# Side-chain replacements in a minibinder against a HepT-like domain-containing protein

The starting design was a 64-residue minibinder whose three helices were modelled against a helix, an adjoining loop and nearby residues of its target, a HepT-like domain-containing protein. None of these binders was made or assayed; all structures and outcomes were computed.

Target sequence: MEERIKVLLAELDAQGREILRLHASIENKVQLLRGVPENEDLTVSLAYKLHNLYSAYENMFKLVAGFFENQIEDFGSYHLSLLKRMLLAIEGIRPAMLTEDTYRILDELRGFRHVFRHAYSYQLDAERIVRLADKSVRLKQIFSGDFEDFTGKLRR

Starting binder sequence: MTKKEIIKLIAKKVIDWWFDNPGVDDDQIDDKLEELIKKYLPGSDVEEIFEEMENLELKSKFVD

Predicted complex (target, then binder):
């Protein structure tokens, strides 16, 4: 079991690095867009980066769920989304991965990814997209603490 | 308005609605999209409209 946890931690660290690269890419795109705020191509590009950012977080959550929750034959996870399950500690199984503030920002990104994926519009409101991207800066900061708390508990 | 123009209008409407309602879950988003399809393209096959909206995404210059 300890060897399986070491493999999980390595996978989480690798996915964490991908998430950080996406955060940096978004921050750079926001700076470009603020210089030319009427540029629809930059706005759509930023929207795709936000879509991809949530997908990268979701991939990390799948690693956690796949490791801990597949061992529970009667686990009632079918009534809760993957993201909501990361907010909850599962007693005797795993700690919570997210605090409430981190969950709230991720839940907004989840909703955006869904609507953007299924109802694409080239005429996006740049101010709204930039506001969402600014929340991703806060997400990076608070998730760093959540991630270290979670992985620290797994090391013990 | 052409069918394609109506589909683009629907996409804009659901995105604008979502920004006004960011706490909704994915099922609620899908329900809103279906509502708009039935309103603006009555009698259409909703699944065919979903597929056509995905094709508009594939035409985006910034697909990664």
């Amino acid at each position: 079991m300890e060897e399986r946890i070491k493999v999980l931690l390595a996978e989480l660290d690798a996915q964490g690095r991908e998430i950080l690269r996406l955060h940096a890419s978004i921050e750079n795109k926001v700076q470009l867009l603020r210089g030319v705020p009427e540029n629809e191509d930059l706005t759509v590009s930023l929207a795709y980066k936000l879509h991809n950012l949530y997908s990268a977080y979701e991939n990390m959550f799948k690693l956690v769920a796949g490791f801990f929750e597949n061992q529970i034959e009667d686990f009632g996870s079918y009534h809760l989304s993957l993201l909501k399950r990361m907010l909850l500690a599962i007693e005797g199984i795993r700690p919570a991965m997210l605090t409430e503030d981190t969950y709230r920002i991720l839940d907004e990104l989840r909703g955006f990814r869904h609507v953007f994926r299924h109802a694409y519009s080239y005429q996006l409101d740049a101010e709204r997209i930039v506001r969402l991207a600014d929340k991703s800066v806060r997400l990076k900061q608070i998730f760093s603490g959540d991630f270290e708390d979670f992985t620290g508990k797994l090391r013990r | 308005m052409t069918k394609k123009e109506i589909i683009k209008l629907i996409a804009k409407k659901v995105i604008d609605w979502w920004f006004d309602n960011p706490g909704v879950d994915d099922d609620q988003i899908d329900d809103k999209l279906e509502e708009l399809i039935k309103k603006y393209l009555p009698g259409s096959d909703v699944e065919e409209i979903f597929e056509e909206m995905e094709n508009l995404e594939l035409k985006s210059k910034f697909v990664d």

On binder helix 1, W18 lay across target E108, G111, F112 and V115, while F19 met target F112, R128 and I129. Binder D16 and D20 formed salt bridges with target R128. On helix 2, D26 paired with target R110 and D30 hydrogen-bonded to target H114. Helix 3 placed M53 against target A119 and E57 against target R117 and Y120.

Each mutant was compared with the parent sequence, meaning the best design up to that point. All replacements were in the binder.

## 1. K61A

K61A ranked about level with the parent sequence and was not kept. The loop lysine had no persistent partner, and alanine only grazed target Y48, so little changed at the interface.

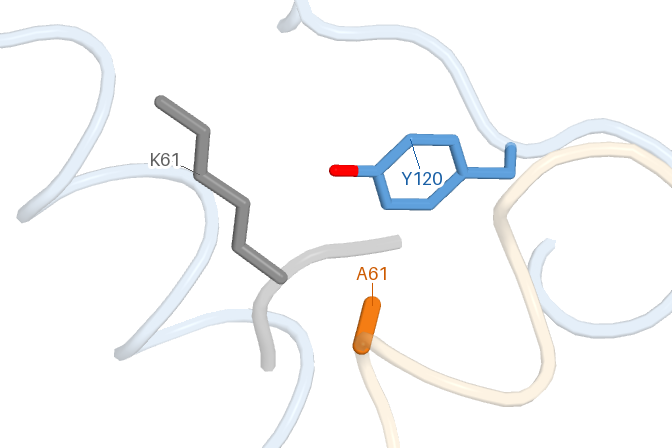
K61A near target Y120, with the old side chain in gray, the new one in orange and target residues in blue. Only one of the repeated predictions is pictured each time, with dashes for its possible hydrogen bonds; only those that persist from model to model count as bonds in the text.

## 2. W18Y and D20S

Together, W18Y and D20S ranked far worse. Tyrosine kept much of the tryptophan's packing and hydrogen-bonded to the target backbone at E108 and F112, but serine gave up the salt bridge to target R128. Binder V14, F19 and P22 also lost packing. Either replacement could have contributed to the decline.

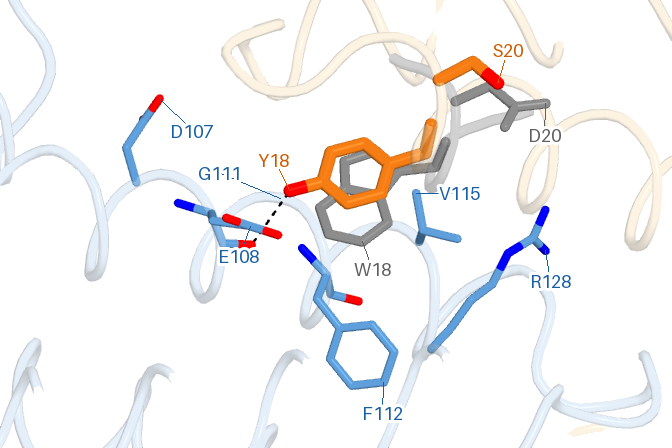
W18Y and D20S with target E108, G111, F112, V115 and R128.

## 3. D16E and F62V

The mutant carrying D16E and F62V ranked much like the parent sequence, which was retained. The longer acid lost the salt bridge to target R128, whereas valine gave the binder's tail a contact with target S45, and binder D64 paired with target K49. Gains and losses may have cancelled.

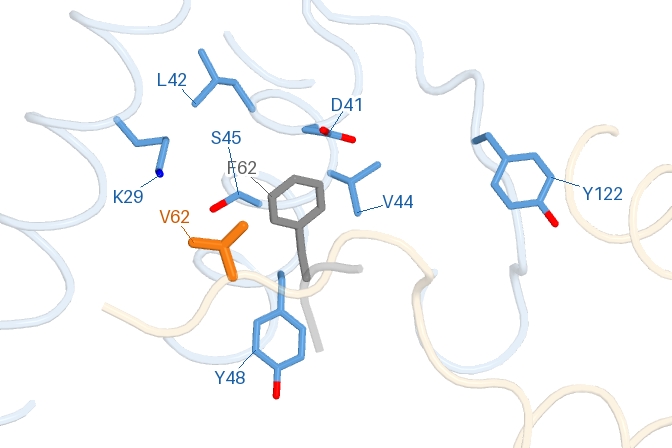
F62V among target D41, V44, S45, Y48 and Y122.

## 4. I7L and D30Y

Combining I7L with D30Y was computed to be strongly unfavorable, and the binder could not be placed reliably. Binder I7 had made no lasting target contact, while D30 had hydrogen-bonded to target H114. A bulky ring at position 30 was the more obvious suspect, although I7L might have disturbed the fold.

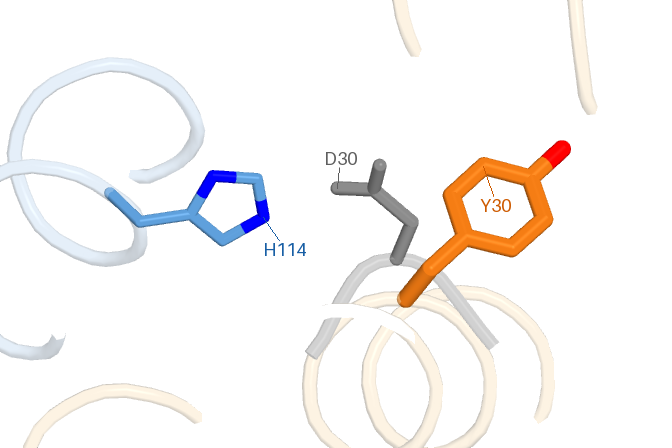
D30Y and target H114.

## 5. D16T and L56G

D16T with L56G left the ranking essentially unchanged, and neither was adopted. The salt bridge to target R128 and a glancing contact with target Y120 disappeared, while new contacts included a hydrogen bond from binder K12 to target Q123. As in mutant 3, the D16 salt bridge appeared dispensable.

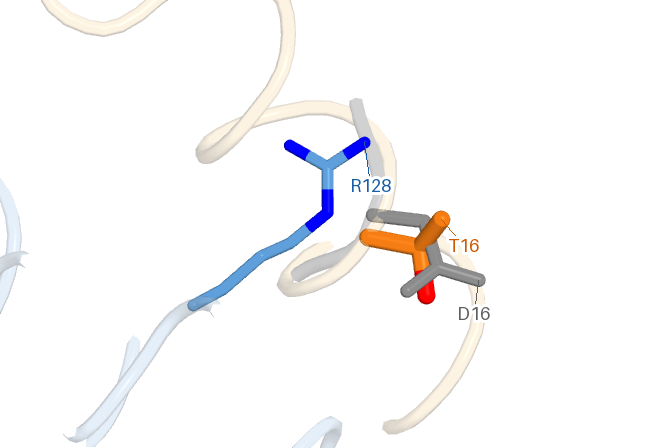
D16T and target R128.

## 6. W18S and L56W

The W18S and L56W mutant ranked far lower and gave no dependable binding geometry. Serine is too small to cover the target patch around G111 and V115 as tryptophan had. That offered a plausible cause, but the added bulk at binder position 56 was not examined separately.

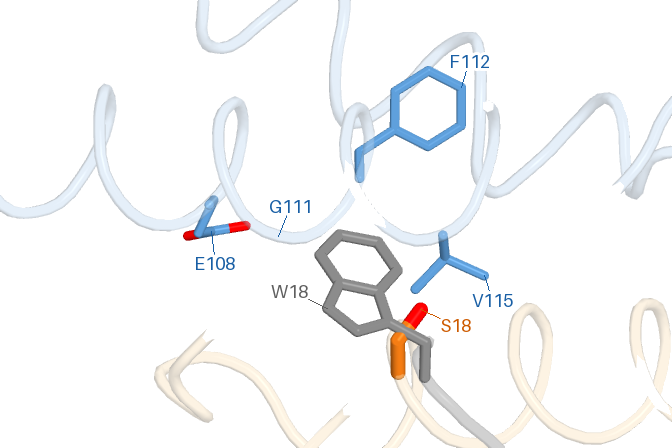
W18S with target E108, G111, F112 and V115.

## 7. F19L and D30N

Pairing F19L with D30N ranked much worse, leaving the binder's placement uncertain. The replacements removed an aromatic ring from beside target F112, R128 and I129 and a negative charge from beside target H114. Their effects could not be separated.

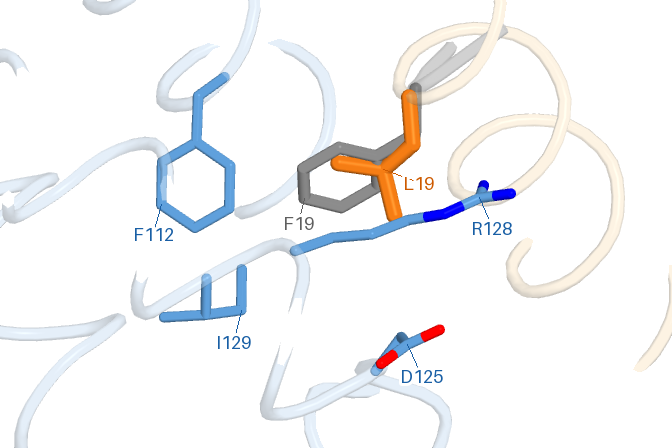
F19L with target F112, D125, R128 and I129.

## 8. L56D

L56D ranked better and became the parent sequence. Leucine had only brushed target Y120, and aspartate had no stable partner. The binder shifted, however, so that its E54 packed against and hydrogen-bonded to target H118, while its D16 lost the salt bridge and its E57 left target Y120. The benefit was probably indirect, as contacts at position 56 did not explain it.

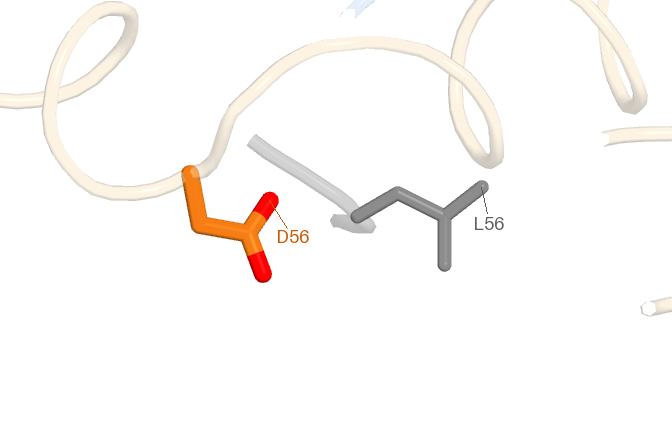
L56D, with the earlier binder superimposed on the new pose.

## 9. M53N

M53N was computed to be highly unfavorable. Methionine had rested on target A119, whereas the shorter, polar asparagine made no sustained contact. Binder E54 also lost its hold on target H118. A long nonpolar side chain seemed to help seat helix 3 against the target loop.

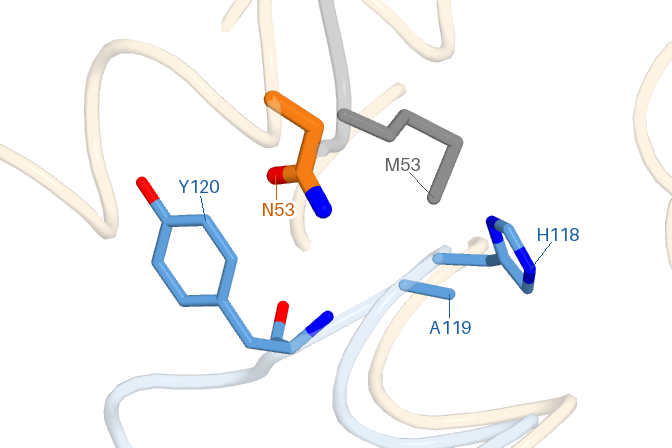
M53N with target H118, A119 and Y120.

## 10. D26V

With D26V, the design ranked far below the parent sequence. Valine still touched target H114 but could not form the salt bridge to target R110, and the backbone hydrogen bond from binder V24 to that arginine also vanished. Binder D25 took over the pairing without rescuing the mutant, suggesting that the position of the charge mattered.

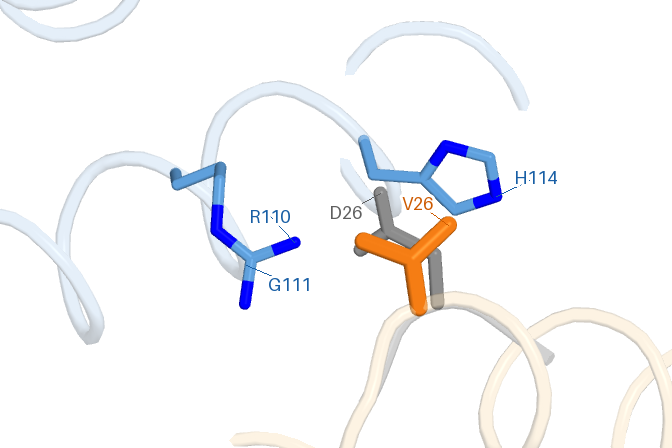
D26V with target R110, G111 and H114.

## 11. D26S and L58Y

D26S plus L58Y ranked far worse, and no trustworthy pose emerged. Serine removed the acid facing target R110, a loss consistent with the result for D26V. Enlarging binder L58, which had lain against target Y48, may also have contributed.

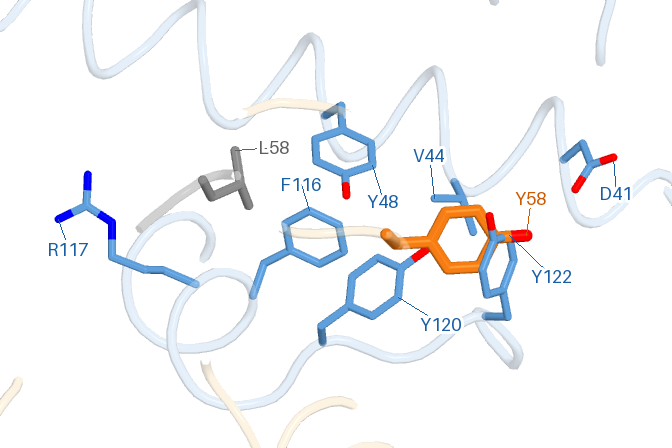
L58Y superimposed on the earlier pose, near target V44, Y48, F116 and Y120.

## 12. W18Y

On its own, W18Y ranked lower. Tyrosine retained contact with target G111, F112 and V115 but exchanged packing on target E108 for a hydrogen bond to its backbone. The broader indole of tryptophan apparently suited this surface, where glycine leaves the helix exposed, better than a smaller ring with a hydroxyl.

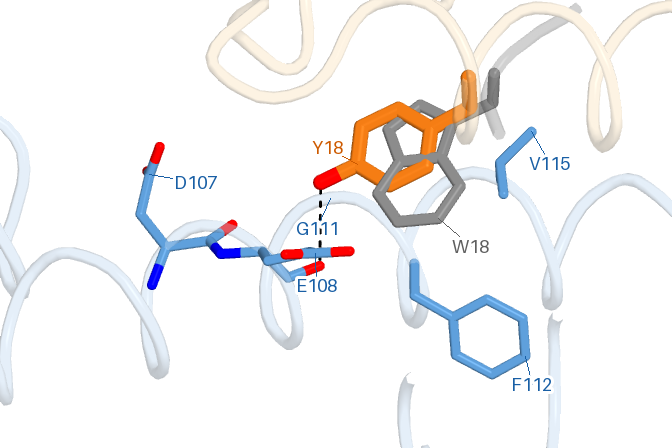
W18Y with target D107, E108, G111, F112 and V115.

## 13. W18Y and M53D

W18Y combined with M53D ranked much lower. Tyrosine again bonded to the target backbone, while aspartate lost the contact with target A119. The pose shifted and binder E54 disengaged from target H118. Because the drop exceeded that for W18Y alone, it reinforced the case against a short polar residue at position 53.

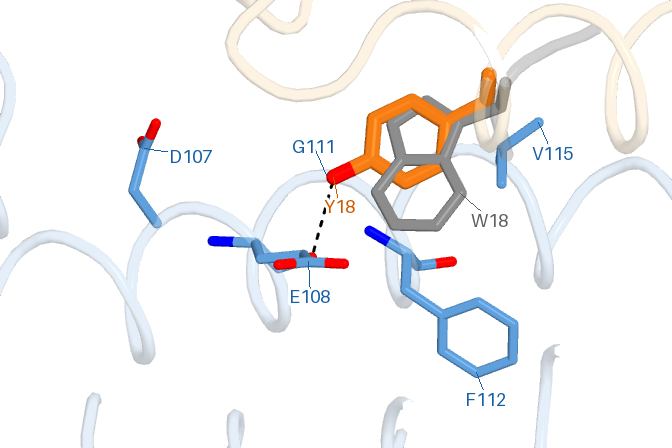
W18Y in the double mutant, beside target E108, G111, F112 and V115.

## 14. D25S and E57F

The pair D25S and E57F was computed to be favorable, and both entered the parent sequence. Position 25 remained at the fringe of target R110. Where glutamate had only skimmed target Y48, phenylalanine nestled among target Y48, H51, F116, R117 and Y120 and made a backbone hydrogen bond with Y48. Filling this largely aromatic pocket probably outweighed the lost contact between binder E54 and target H118, although E57F was not assessed alone.

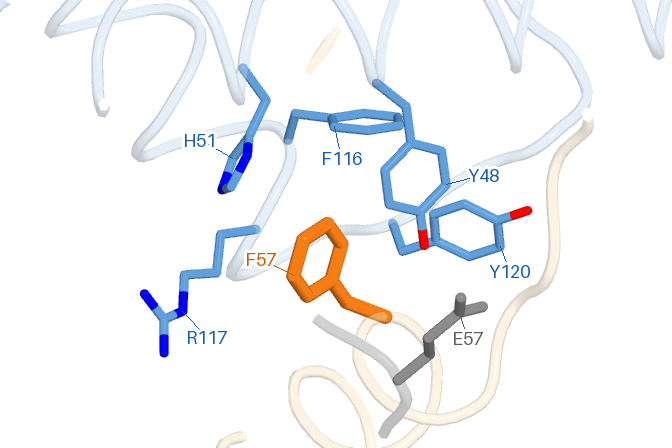
E57F among target Y48, H51, F116, R117 and Y120.

## 15. F19Y and F62G

Introducing F19Y and F62G gave a mutant that ranked far worse. Tyrosine stayed against target R128 but lost target F112 and I129, and binder D16 and D20 lost their bonds to that arginine. The hydroxyl may have fitted poorly in a nonpolar site. Glycine at position 62 scarcely reached target Y48, but an effect on tail flexibility could not be excluded.

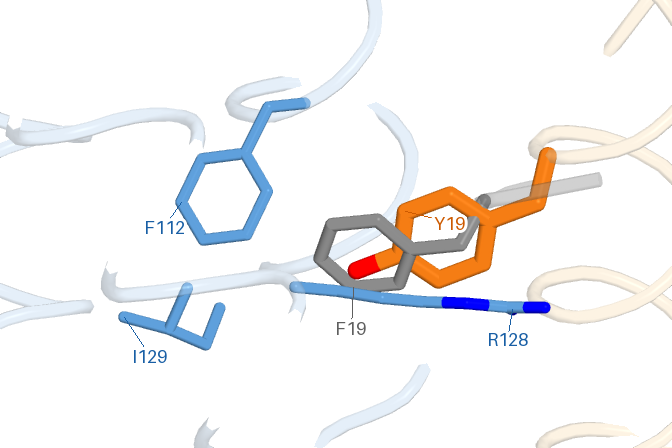
F19Y with target F112, R128 and I129.

## 16. W18Y and F19Y

The double replacement W18Y and F19Y was strongly unfavorable in the calculation. Binder Y18 hydrogen-bonded to the target backbone as before, and Y19 again kept only target R128, which lost its bonds to binder D16 and D20. The recurring pattern pointed to F19Y as a source of disruption, on top of the likely cost of W18Y.

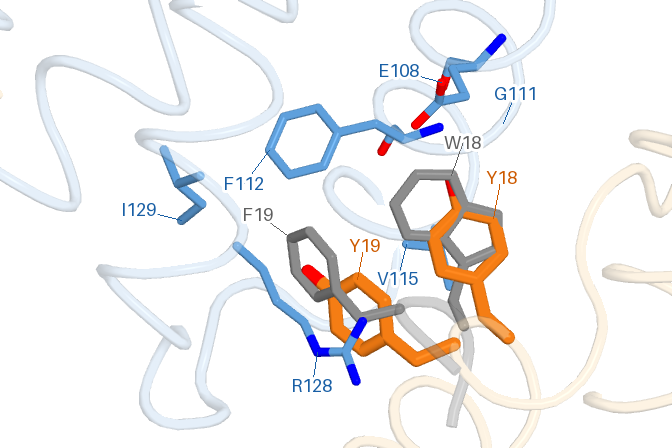
W18Y and F19Y with target E108, F112, V115, R128 and I129.

## 17. D56N and V63A

D56N together with V63A ranked higher, and both were carried forward. Asparagine turned a marginal contact with target Y120 into packing, and alanine settled on target Y48, where valine had found no regular partner. Binder S60 gained a hydrogen bond to target Y120, while K61 formed a salt bridge with target D41 and F62 packed against that aspartate. Closer seating of the tail may explain the gain, which could not be assigned to either replacement.

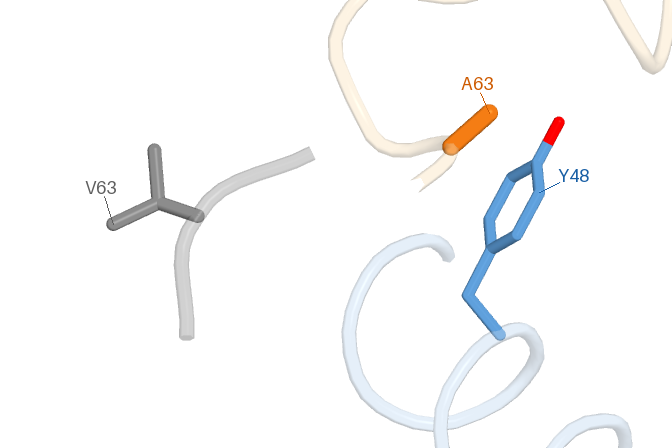
V63A and target Y48.

## 18. F57K

F57K ranked far lower than the parent sequence. Lysine abandoned the aromatic pocket and touched only target R117, bringing like charges together. Binder E54 lost its salt bridge to that arginine, and the tail lost its polar links to target Y120 and D41. Lost packing and repulsion probably both contributed.

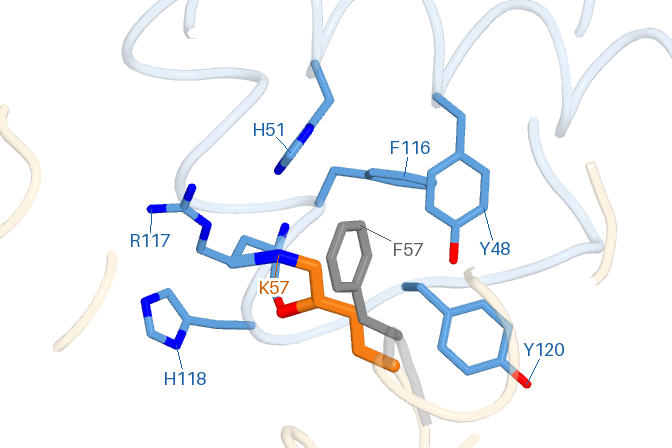
F57K with target Y48, H51, F116, R117 and Y120.

## 19. S60P

The S60P mutant ranked worse and was set aside. Serine had touched target Y48 and Y120 and hydrogen-bonded to the latter; proline kept none of this. Binder K61 also parted from target D41, and F62 from target S45, perhaps because the rigid ring redirected the tail.

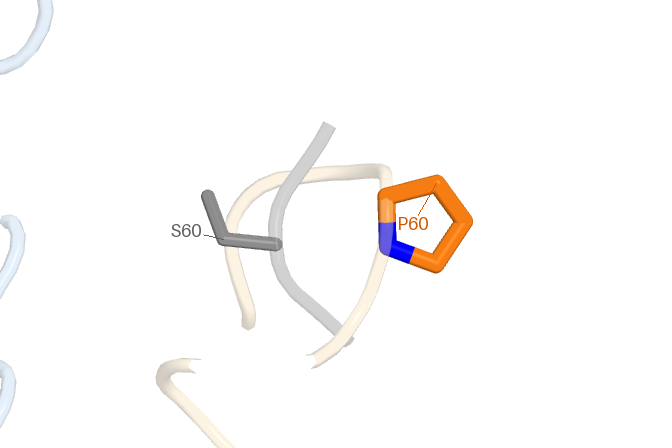
S60P, with the earlier binder superimposed on the new pose.

## Final design and target preferences

Mutant 17 was the best design overall, differing from the start by D25S, L56N, E57F and V63A. It ranked far better than the starting design, and its interface was predicted with confidence.

Final binder sequence: MTKKEIIKLIAKKVIDWWFDNPGVSDDQIDDKLEELIKKYLPGSDVEEIFEEMENNFLKSKFAD

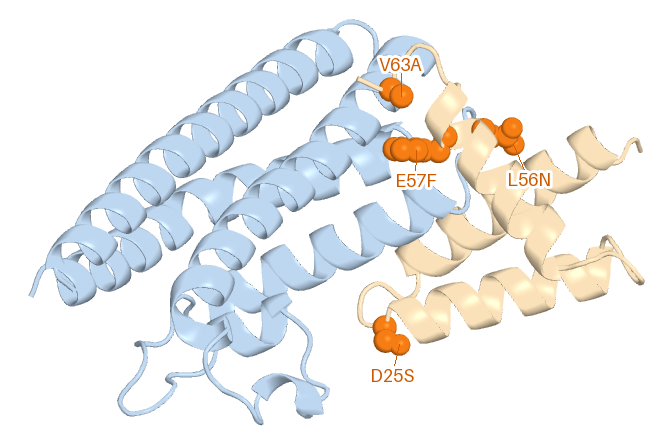
The final complex, with the target in pale blue, the binder in pale orange and side chains that differ from the start as orange spheres.

The predictions favored aromatic anchors on the binder: tryptophan at position 18 over target G111, F112 and V115, phenylalanine at 19 against target F112 and I129, and phenylalanine at 57 in the pocket lined by target Y48, H51, F116, R117 and Y120. They also favored aspartate at 26 opposite target R110 and nonpolar methionine at 53 on target A119. Support for binder F19, and for D20 and D30 facing target R128 and H114, came only from paired replacements.

Toward the binder's C terminus, the preferred design had a small polar residue at 56, serine at 60 and alanine at 63, laying the tail along target Y120 and Y48. Position 16 appeared tolerant, as did 61 and 62 before the tail engaged. The predictions argued against a smaller residue at 18, leucine or tyrosine at 19, loss of the acid at 26, short polar residues at 53, lysine at 57 and proline at 60.